# A minibinder against bacterial ribosomal protein uS17

The target was the bacterial small ribosomal subunit protein uS17: MSNKKNKQSLIGKVVSAKMQNTVSVEVVRVIAHSVYKKRIKKHKKFLSHVSEVSPKIGDVVRITSTKPISKNKRWRVSEILQESNNLG

The starting binder was this 72-residue design: HISPARLALFVEHRDRLIAILRRLYVIEEALPGMAEEDARYRRLSAMSDRVYNFMKRNGLDHLLPRDDDPDQ

Structure prediction before any mutation:
Amino acid sequence: MSNKKNKQSLIGKVVSAKMQNTVSVEVVRVIAHSVYKKRIKKHKKFLSHVSEVSPKIGDVVRITSTKPISKNKRWRVSEILQESNNLG
Amino acid sequence: HISPARLALFVEHRDRLIAILRRLYVIEEALPGMAEEDARYRRLSAMSDRVYNFMKRNGLDHLLPRDDDPDQ
Repeated sequence: MSNKKNKQSLIGKVVSAKMQNTVSVEVVRVIAHSVYKKRIKKHKKFLSHVSEVSPKIGDVVRITSTKPISKNKRWRVSEILQESNNLG
Repeated sequence: HISPARLALFVEHRDRLIAILRRLYVIEEALPGMAEEDARYRRLSAMSDRVYNFMKRNGLDHLLPRDDDPDQ
């Protein structure tokens, strides 16, 4: 079944940059729990391909869905929204 | 698109949520299946709900991805 949304983007923070051309981006997720009428907040790390920008740990980035580069890498960093070093 | 002011507000509260969630995960790992009985866990969960509700009132919750409850 094809994905009806052709493009998704998420906002998260880079928490790891240990892999070549890949960063791990931490995104807060909200799960509605119907049984308890509660919002369960979780976070998830998305492996995101790096090619056009050079994000650093702590940067706030936008990641955008893309063709799978590998089984676990379906995202790319499309924009750095806020740099972590705020020397102001 | 999002204005710089609204982005800063989102990031501030997102960071607050992450900090709370990390503490909740520690308690969950220490008390598997029993974490919701812990008083500290309950207080942190209530704090996270207040942060999330503020984000909702300010129209920032759409920037948080949602999954359906797997029990549905």

All structures and binding outcomes described here were computed, and none was measured in an assay.

## The two helices and the loop that follows

The first mutant changed the binder's tyrosine 25 to glutamine and tyrosine 52 to glutamine. Tyr25, on helix 1, had rested against target His43 and hydrogen-bonded to its backbone, while Tyr52, on helix 2, had lain across target Val30, Arg39 and Lys41. The short version was likely worse binding, so the starting design remained the baseline, the best design so far. The mutant could not be placed reliably on the target. Losing aromatic surface was a plausible cause, but neither change could be blamed individually.

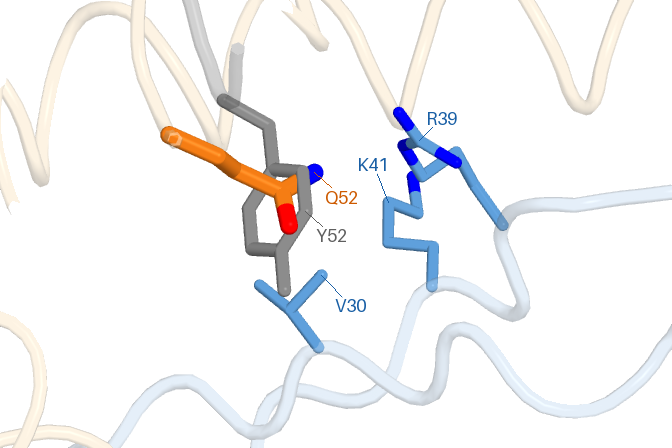
Tyrosine 52 to glutamine, with the old side chain in gray, the new one in orange, and target Val30, Arg39 and Lys41 in blue. These views use one predicted model apiece and draw its polar contacts as dashes; the discussion ignores those that don't recur across predictions.

The next mutant combined isoleucine 18 to valine with proline 65 to methionine. Ile18, on helix 1, had touched target Glu26, Val28 and His43. Pro65, in the loop, had touched target Leu10, Val27 and Arg29 and shared a backbone hydrogen bond with Val30. With these changes made, predicted binding went up sharply, and both entered the baseline.

Val18 only grazed the target. Met65 contacted target Leu10, Arg29 and Phe46 and made backbone hydrogen bonds with both Val28 and Val30, while binder Leu63 gained one with target Ile11. Proline lacks an amide hydrogen, so replacing it may have let the loop pair more fully with the target strand, although this mutant alone could not separate the two changes.

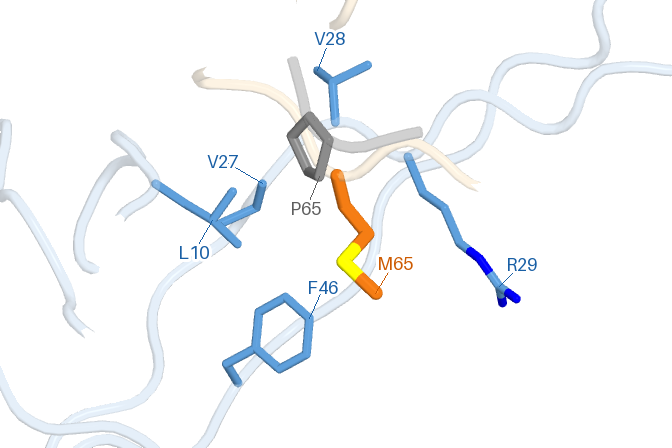
Proline 65 to methionine, beside target Leu10, Val27, Val28, Arg29 and Phe46.

Tyrosine 52 to phenylalanine removed just the hydroxyl from the ring lying on target Val30, Arg39 and Lys41. In the prediction this appeared to impair binding, and tyrosine was kept. Phe52 still met Val30 and Lys41 but no longer reached Arg39, suggesting that the polar tip was useful among these basic side chains.

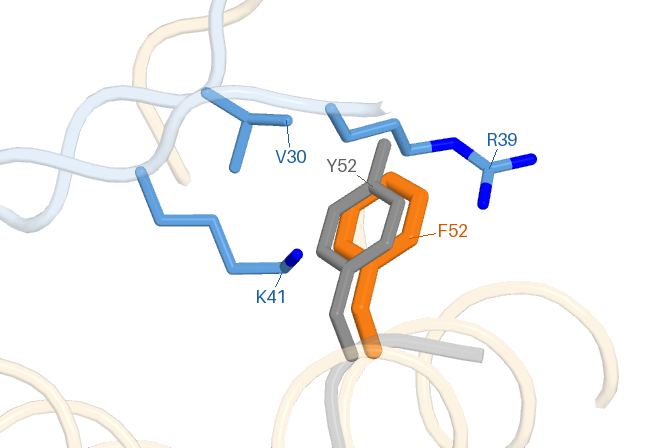
Tyrosine 52 to phenylalanine, with target Val30, Arg39 and Lys41.

Methionine 65 to isoleucine put a branched side chain where a flexible one had touched target Leu10, Arg29 and Phe46. As for binding, this mutant was predicted to hold the target far more loosely, and it was dropped. Ile65 kept those contacts and both backbone bonds, and even added target Val27, while binder Arg14 lost its packing against target Lys13. The contacts did not account for so large a penalty.

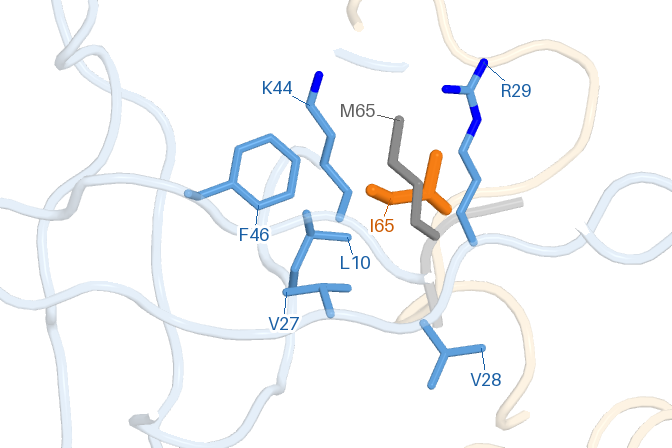
Methionine 65 to isoleucine, among target Leu10, Val27, Val28, Arg29 and Phe46.

On helix 1, leucine 21 to serine replaced a hydrophobic residue that had leaned on target Lys41 and Lys42. Relative to the baseline, it raised predicted affinity and was carried forward. Ser21 sat against target Lys42 and His43, hydrogen-bonding to both the backbone and the side chain of the histidine. Binder Leu7, Leu17 and Val18 also picked up contacts with target Ile11, Lys41 and His43, respectively. The small hydroxyl side chain probably satisfied polar groups that leucine could not, while letting the helix settle closer.

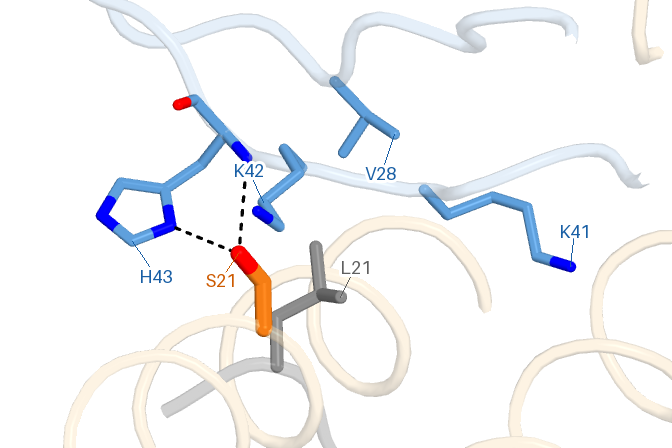
Leucine 21 to serine, near target Val28, Lys41, Lys42 and His43.

Methionine 65 to glycine removed the loop side chain that had touched target Leu10, Arg29 and Phe46. The computed outcome was a more stable complex, and glycine joined the baseline. Gly65 gave up the packing but kept the backbone bonds to target Val28 and Val30. Binder Tyr25 gained a hydrogen bond to the backbone of target His43, and binder Asp67 traded its salt bridge with target Arg29 for a bond to the backbone of Ala32. Position 65 therefore seemed to contribute mainly through its main chain, with glycine perhaps letting the neighbouring loop adjust more easily than proline, isoleucine or methionine did.

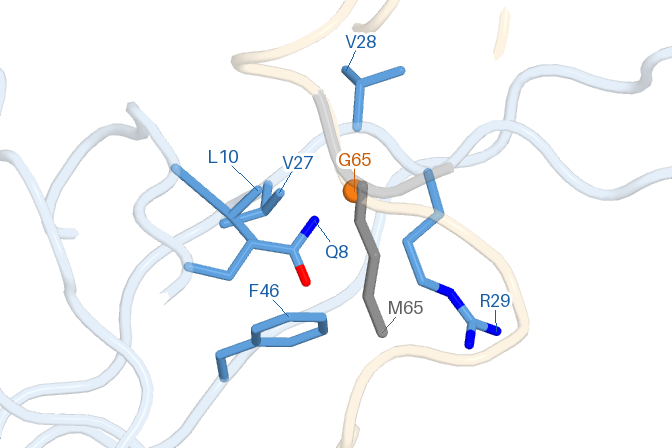
Methionine 65 to glycine, beside target Leu10, Val27, Val28, Arg29 and Phe46.

## Hydrophobic and charged contacts along the helices

Leucine 7 to phenylalanine came together with aspartate 15 to tyrosine, both on helix 1. Leu7 had nestled against target Ile11 and Leu81, and Asp15 had formed a salt bridge with target Lys13. In short, binding was predicted to be much worse, and neither change was kept. No dependable model of the complex emerged. Crowding of the hydrophobic patch, loss of the charge pair, or both could have been responsible.

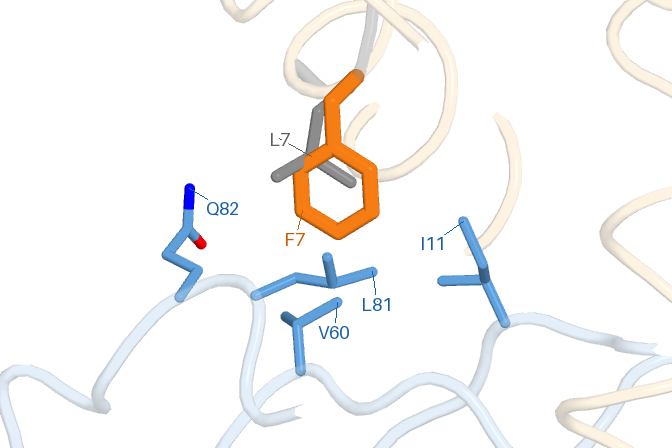
Leucine 7 to phenylalanine, laid onto the earlier design's pose, with target Ile11, Val60, Leu81 and Gln82.

Aspartate 49 to tyrosine replaced the helix 2 carboxylate that had paired with target Lys41. When this change was made, modelled binding went down, so aspartate stayed. Tyr49 only brushed the lysine, and binder Asp67 lost its bond to target Ala32. A neutral ring was apparently a poor substitute for a complementary charge.

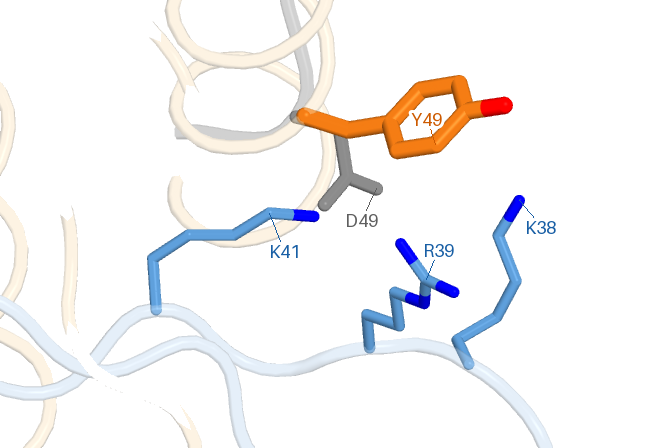
Aspartate 49 to tyrosine, with target Lys38, Arg39 and Lys41.

Arginine 14 to histidine altered a helix 1 residue in mixed surroundings. Arg14 had formed a salt bridge with target Glu26 and bonded to its backbone, but it had also lain against the like-charged target Lys13. The change appeared to have no real effect on predicted binding, and the baseline kept arginine. His14 contacted target Val27 and Val28 and bonded to the Val28 backbone, while binder Leu64 lost its contact with that valine. The new contacts and relief from charge repulsion may have offset the losses.

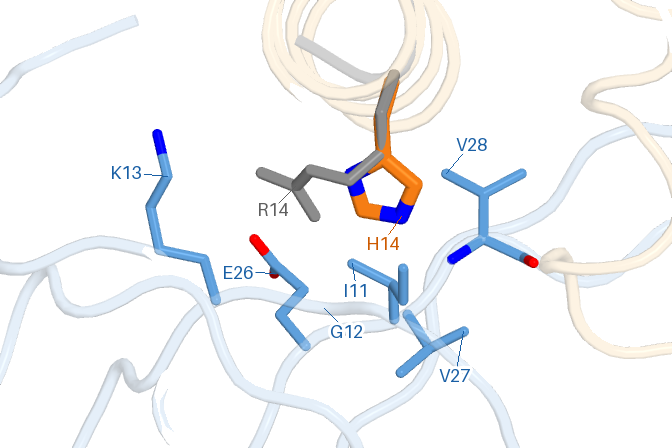
Arginine 14 to histidine, near target Lys13, Glu26, Val27 and Val28.

Valine 18 to isoleucine restored the starting residue at a position that now touched target Glu26 and His43. As for this mutant, it was predicted to bind much like the baseline, which retained valine. Ile18 added a contact with target Val28, but binder Arg22 lost its packing against His43 and binder Tyr25 lost its bond to that residue's backbone. Either side chain seemed acceptable. This pointed to the replacement of Pro65 as the main source of the earlier large gain, though the surrounding sequence had since changed.

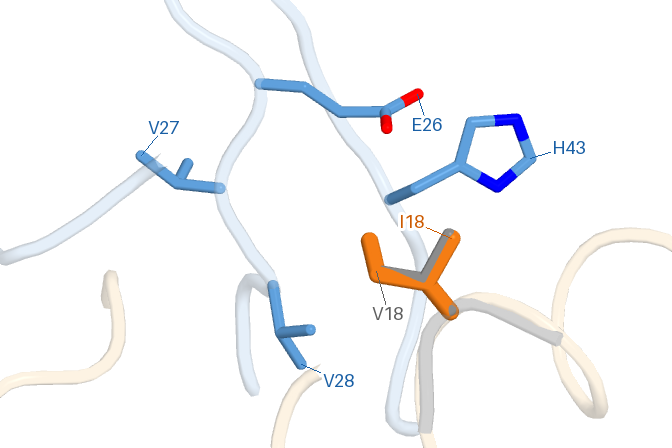
Valine 18 to isoleucine, with target Glu26, Val27, Val28 and His43.

Another mutant paired leucine 7 to arginine with phenylalanine 10 to tryptophan. Both original residues had touched target Ile11, and Leu7 had also reached target Leu81. The short of it was a prediction of far weaker binding, and the pair was discarded. Its position on the target was too uncertain for contacts to be read. A charge and a larger ring may have fitted poorly on this aliphatic patch, but their separate effects were unknown.

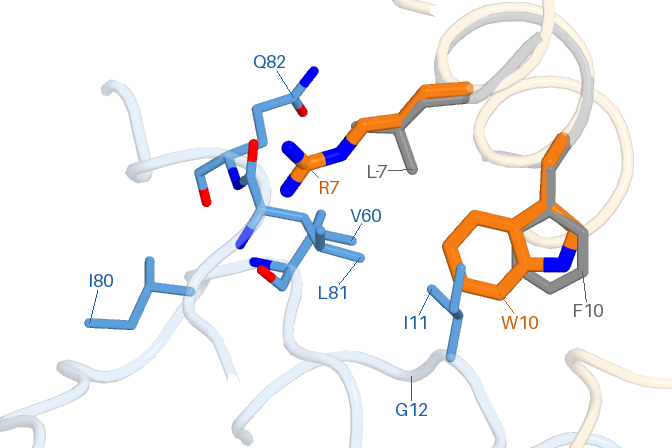
Leucine 7 to arginine and phenylalanine 10 to tryptophan, laid onto the earlier design's pose, near target Ile11, Val60 and Leu81.

## The C-terminal tail and helix 2

Glutamine 72 to aspartate changed the binder's terminal residue, which had only skimmed target Asn72, Lys73 and Arg74. Expected affinity remained at about the baseline level, and the change was not adopted. Asp72 formed a salt bridge with target Lys44. Such a pair at the end of a chain is often exposed and mobile, which may be why it added so little.

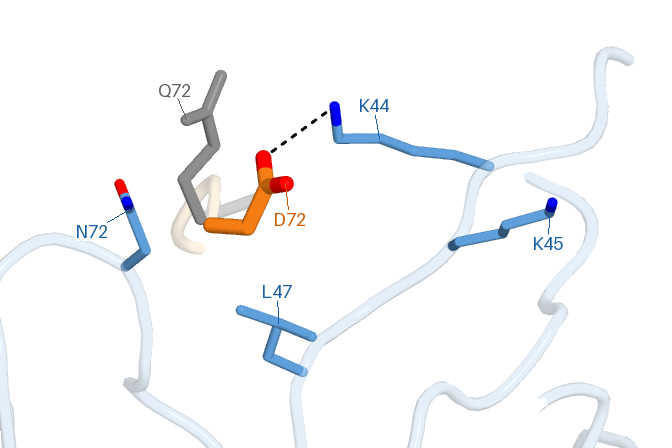
Glutamine 72 to aspartate, with target Lys44, Lys45, Leu47 and Asn72.

Serine 48 to tyrosine enlarged a helix 2 residue that had made only glancing contact with target Lys41. The modelled outcome was a strongly destabilized complex, so serine stayed. Tyr48 reached target His33, and binder Asp67 regained its salt bridge with target Arg29. However, binder Leu17 lost contact with target Lys41, and binder Ser21 lost both its packing against target His43 and its bond to that residue's backbone. The bulky ring probably gained its contact at the cost of unseating part of helix 1.

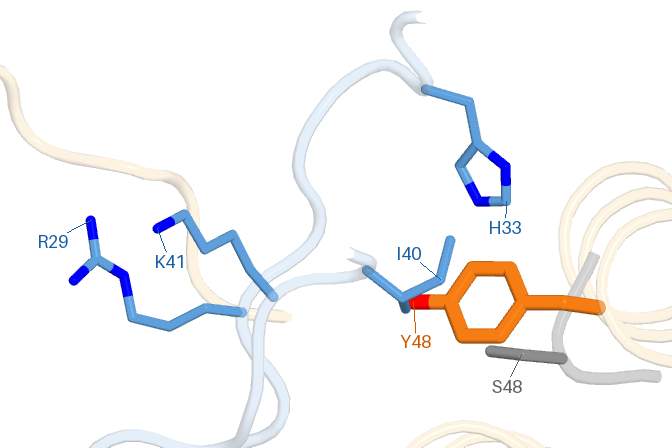
Serine 48 to tyrosine, near target Arg29, His33, Ile40 and Lys41.

Proline 70 to aspartate replaced a tail residue that had rested on target Arg74 and Trp75. With this change in place, predicted binding stayed about where it was, and proline was retained. Asp70 paired with target Lys44 and binder Asp69 gained a contact with target Phe46, while binder Asp67 lost its bond to target Ala32. The tail seemed to have exchanged one set of modest interactions for another.

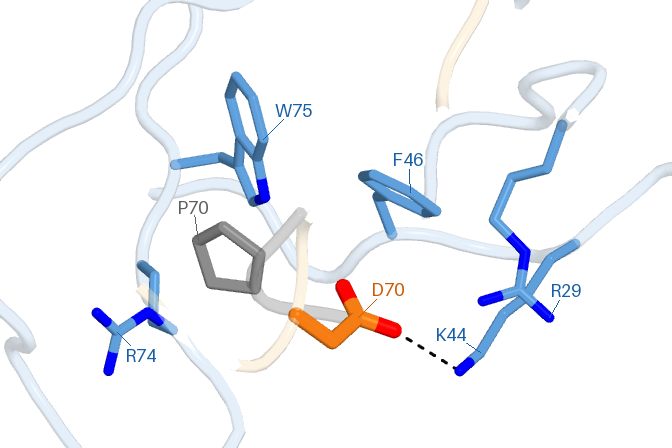
Proline 70 to aspartate, among target Lys44, Phe46, Arg74 and Trp75.

Tyrosine 52 to isoleucine removed the helix 2 ring that, in this baseline, covered target Val30 and Lys41. It appeared to impair computed binding severely and was set aside. Ile52 touched only Val30. On helix 1, Val18 and Arg22 lost contact with target His43, and Ser21 with target Lys42. Hydrophobicity alone was evidently insufficient, and tyrosine's reach may have helped seat both helices against this strand.

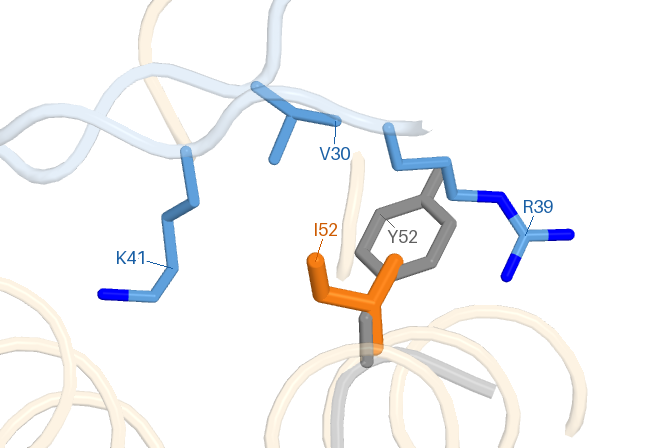
Tyrosine 52 to isoleucine, with target Val30, Arg39 and Lys41.

## The loop beside target Val30 to Ala32

Aspartate 67 to glycine removed a side chain from the binder's loop. Asp67 had touched target Ile31 and hydrogen-bonded to the backbone of Ala32, while its main chain paired with Val30. Regarding affinity, the mutant was predicted to match the baseline closely, and aspartate stayed. Gly67 kept only the main-chain bond, suggesting that the side chain was dispensable or that added flexibility made up for it.

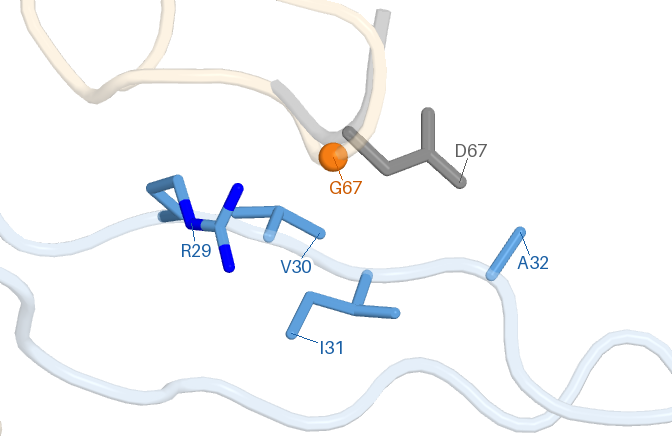
Aspartate 67 to glycine, beside target Arg29, Val30, Ile31 and Ala32.

Aspartate 67 to leucine put a nonpolar side chain of similar shape at the same spot beside target Val30, Ile31 and Ala32. Compared with the baseline, it lowered predicted affinity and was not kept. Leu67 preserved the Val30 bond and the Ile31 contact but lost the bond to Ala32. Glycine had lost that bond without penalty, so the likelier cost was hydrophobic bulk next to polar backbone that it could not satisfy.

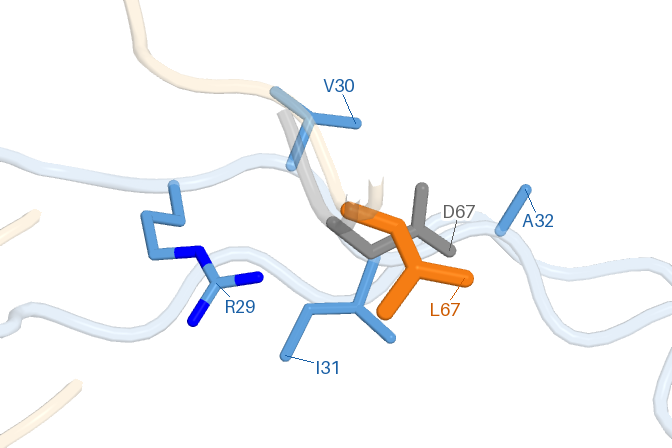
Aspartate 67 to leucine, beside target Arg29, Val30, Ile31 and Ala32.

## The whole interface

The best design carried isoleucine 18 to valine, leucine 21 to serine and proline 65 to glycine, and it was predicted to bind far better than the starting design.

Its sequence was: HISPARLALFVEHRDRLVAISRRLYVIEEALPGMAEEDARYRRLSAMSDRVYNFMKRNGLDHLLGRDDDPDQ

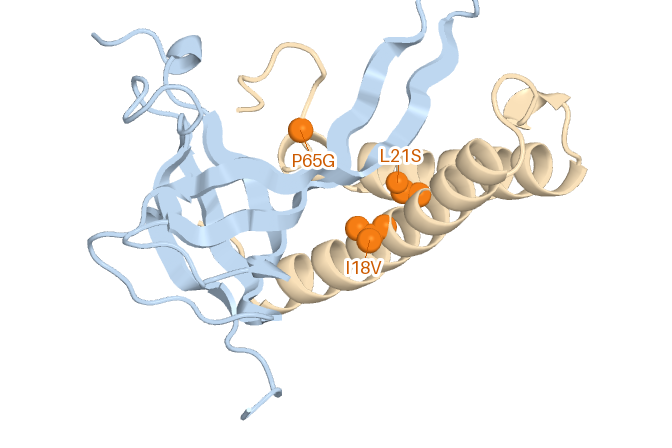
The final complex, with the target in pale blue, the binder in pale orange, and the side chains that differ from the start as orange spheres.

The predictions favored a binder whose loop paired with the target's strands through its backbone: Leu63 with target Ile11, Gly65 with target Val28 and Val30, and Asp67 with target Val30. Glycine served best at binder position 65, ahead of methionine, while isoleucine and probably proline were residues to avoid. Position 67 accepted aspartate or glycine but fared worse with leucine. Extra salt bridges from the tail brought no predicted gain.

Around target Lys41 to His43, the predictions favored a small hydrogen-bonding residue at binder position 21, a carboxylate at 49 and tyrosine at 52. Position 48 was better left small, since tyrosine there was very costly. Position 18 took valine or isoleucine, and position 14 arginine or histidine.

Binder Leu7, Phe10 and Val11 covered the hydrophobic patch formed by target Ile11, Val60 and Leu81, while binder Asp15 paired with target Lys13 and binder Tyr25 lay against target His43. Positions 7, 10, 15 and 25 were changed only in double mutants, and 11 not at all, so their individual weights remained uncertain. On that evidence, the predictions favored preserving these contacts and keeping charge and extra bulk off the hydrophobic patch.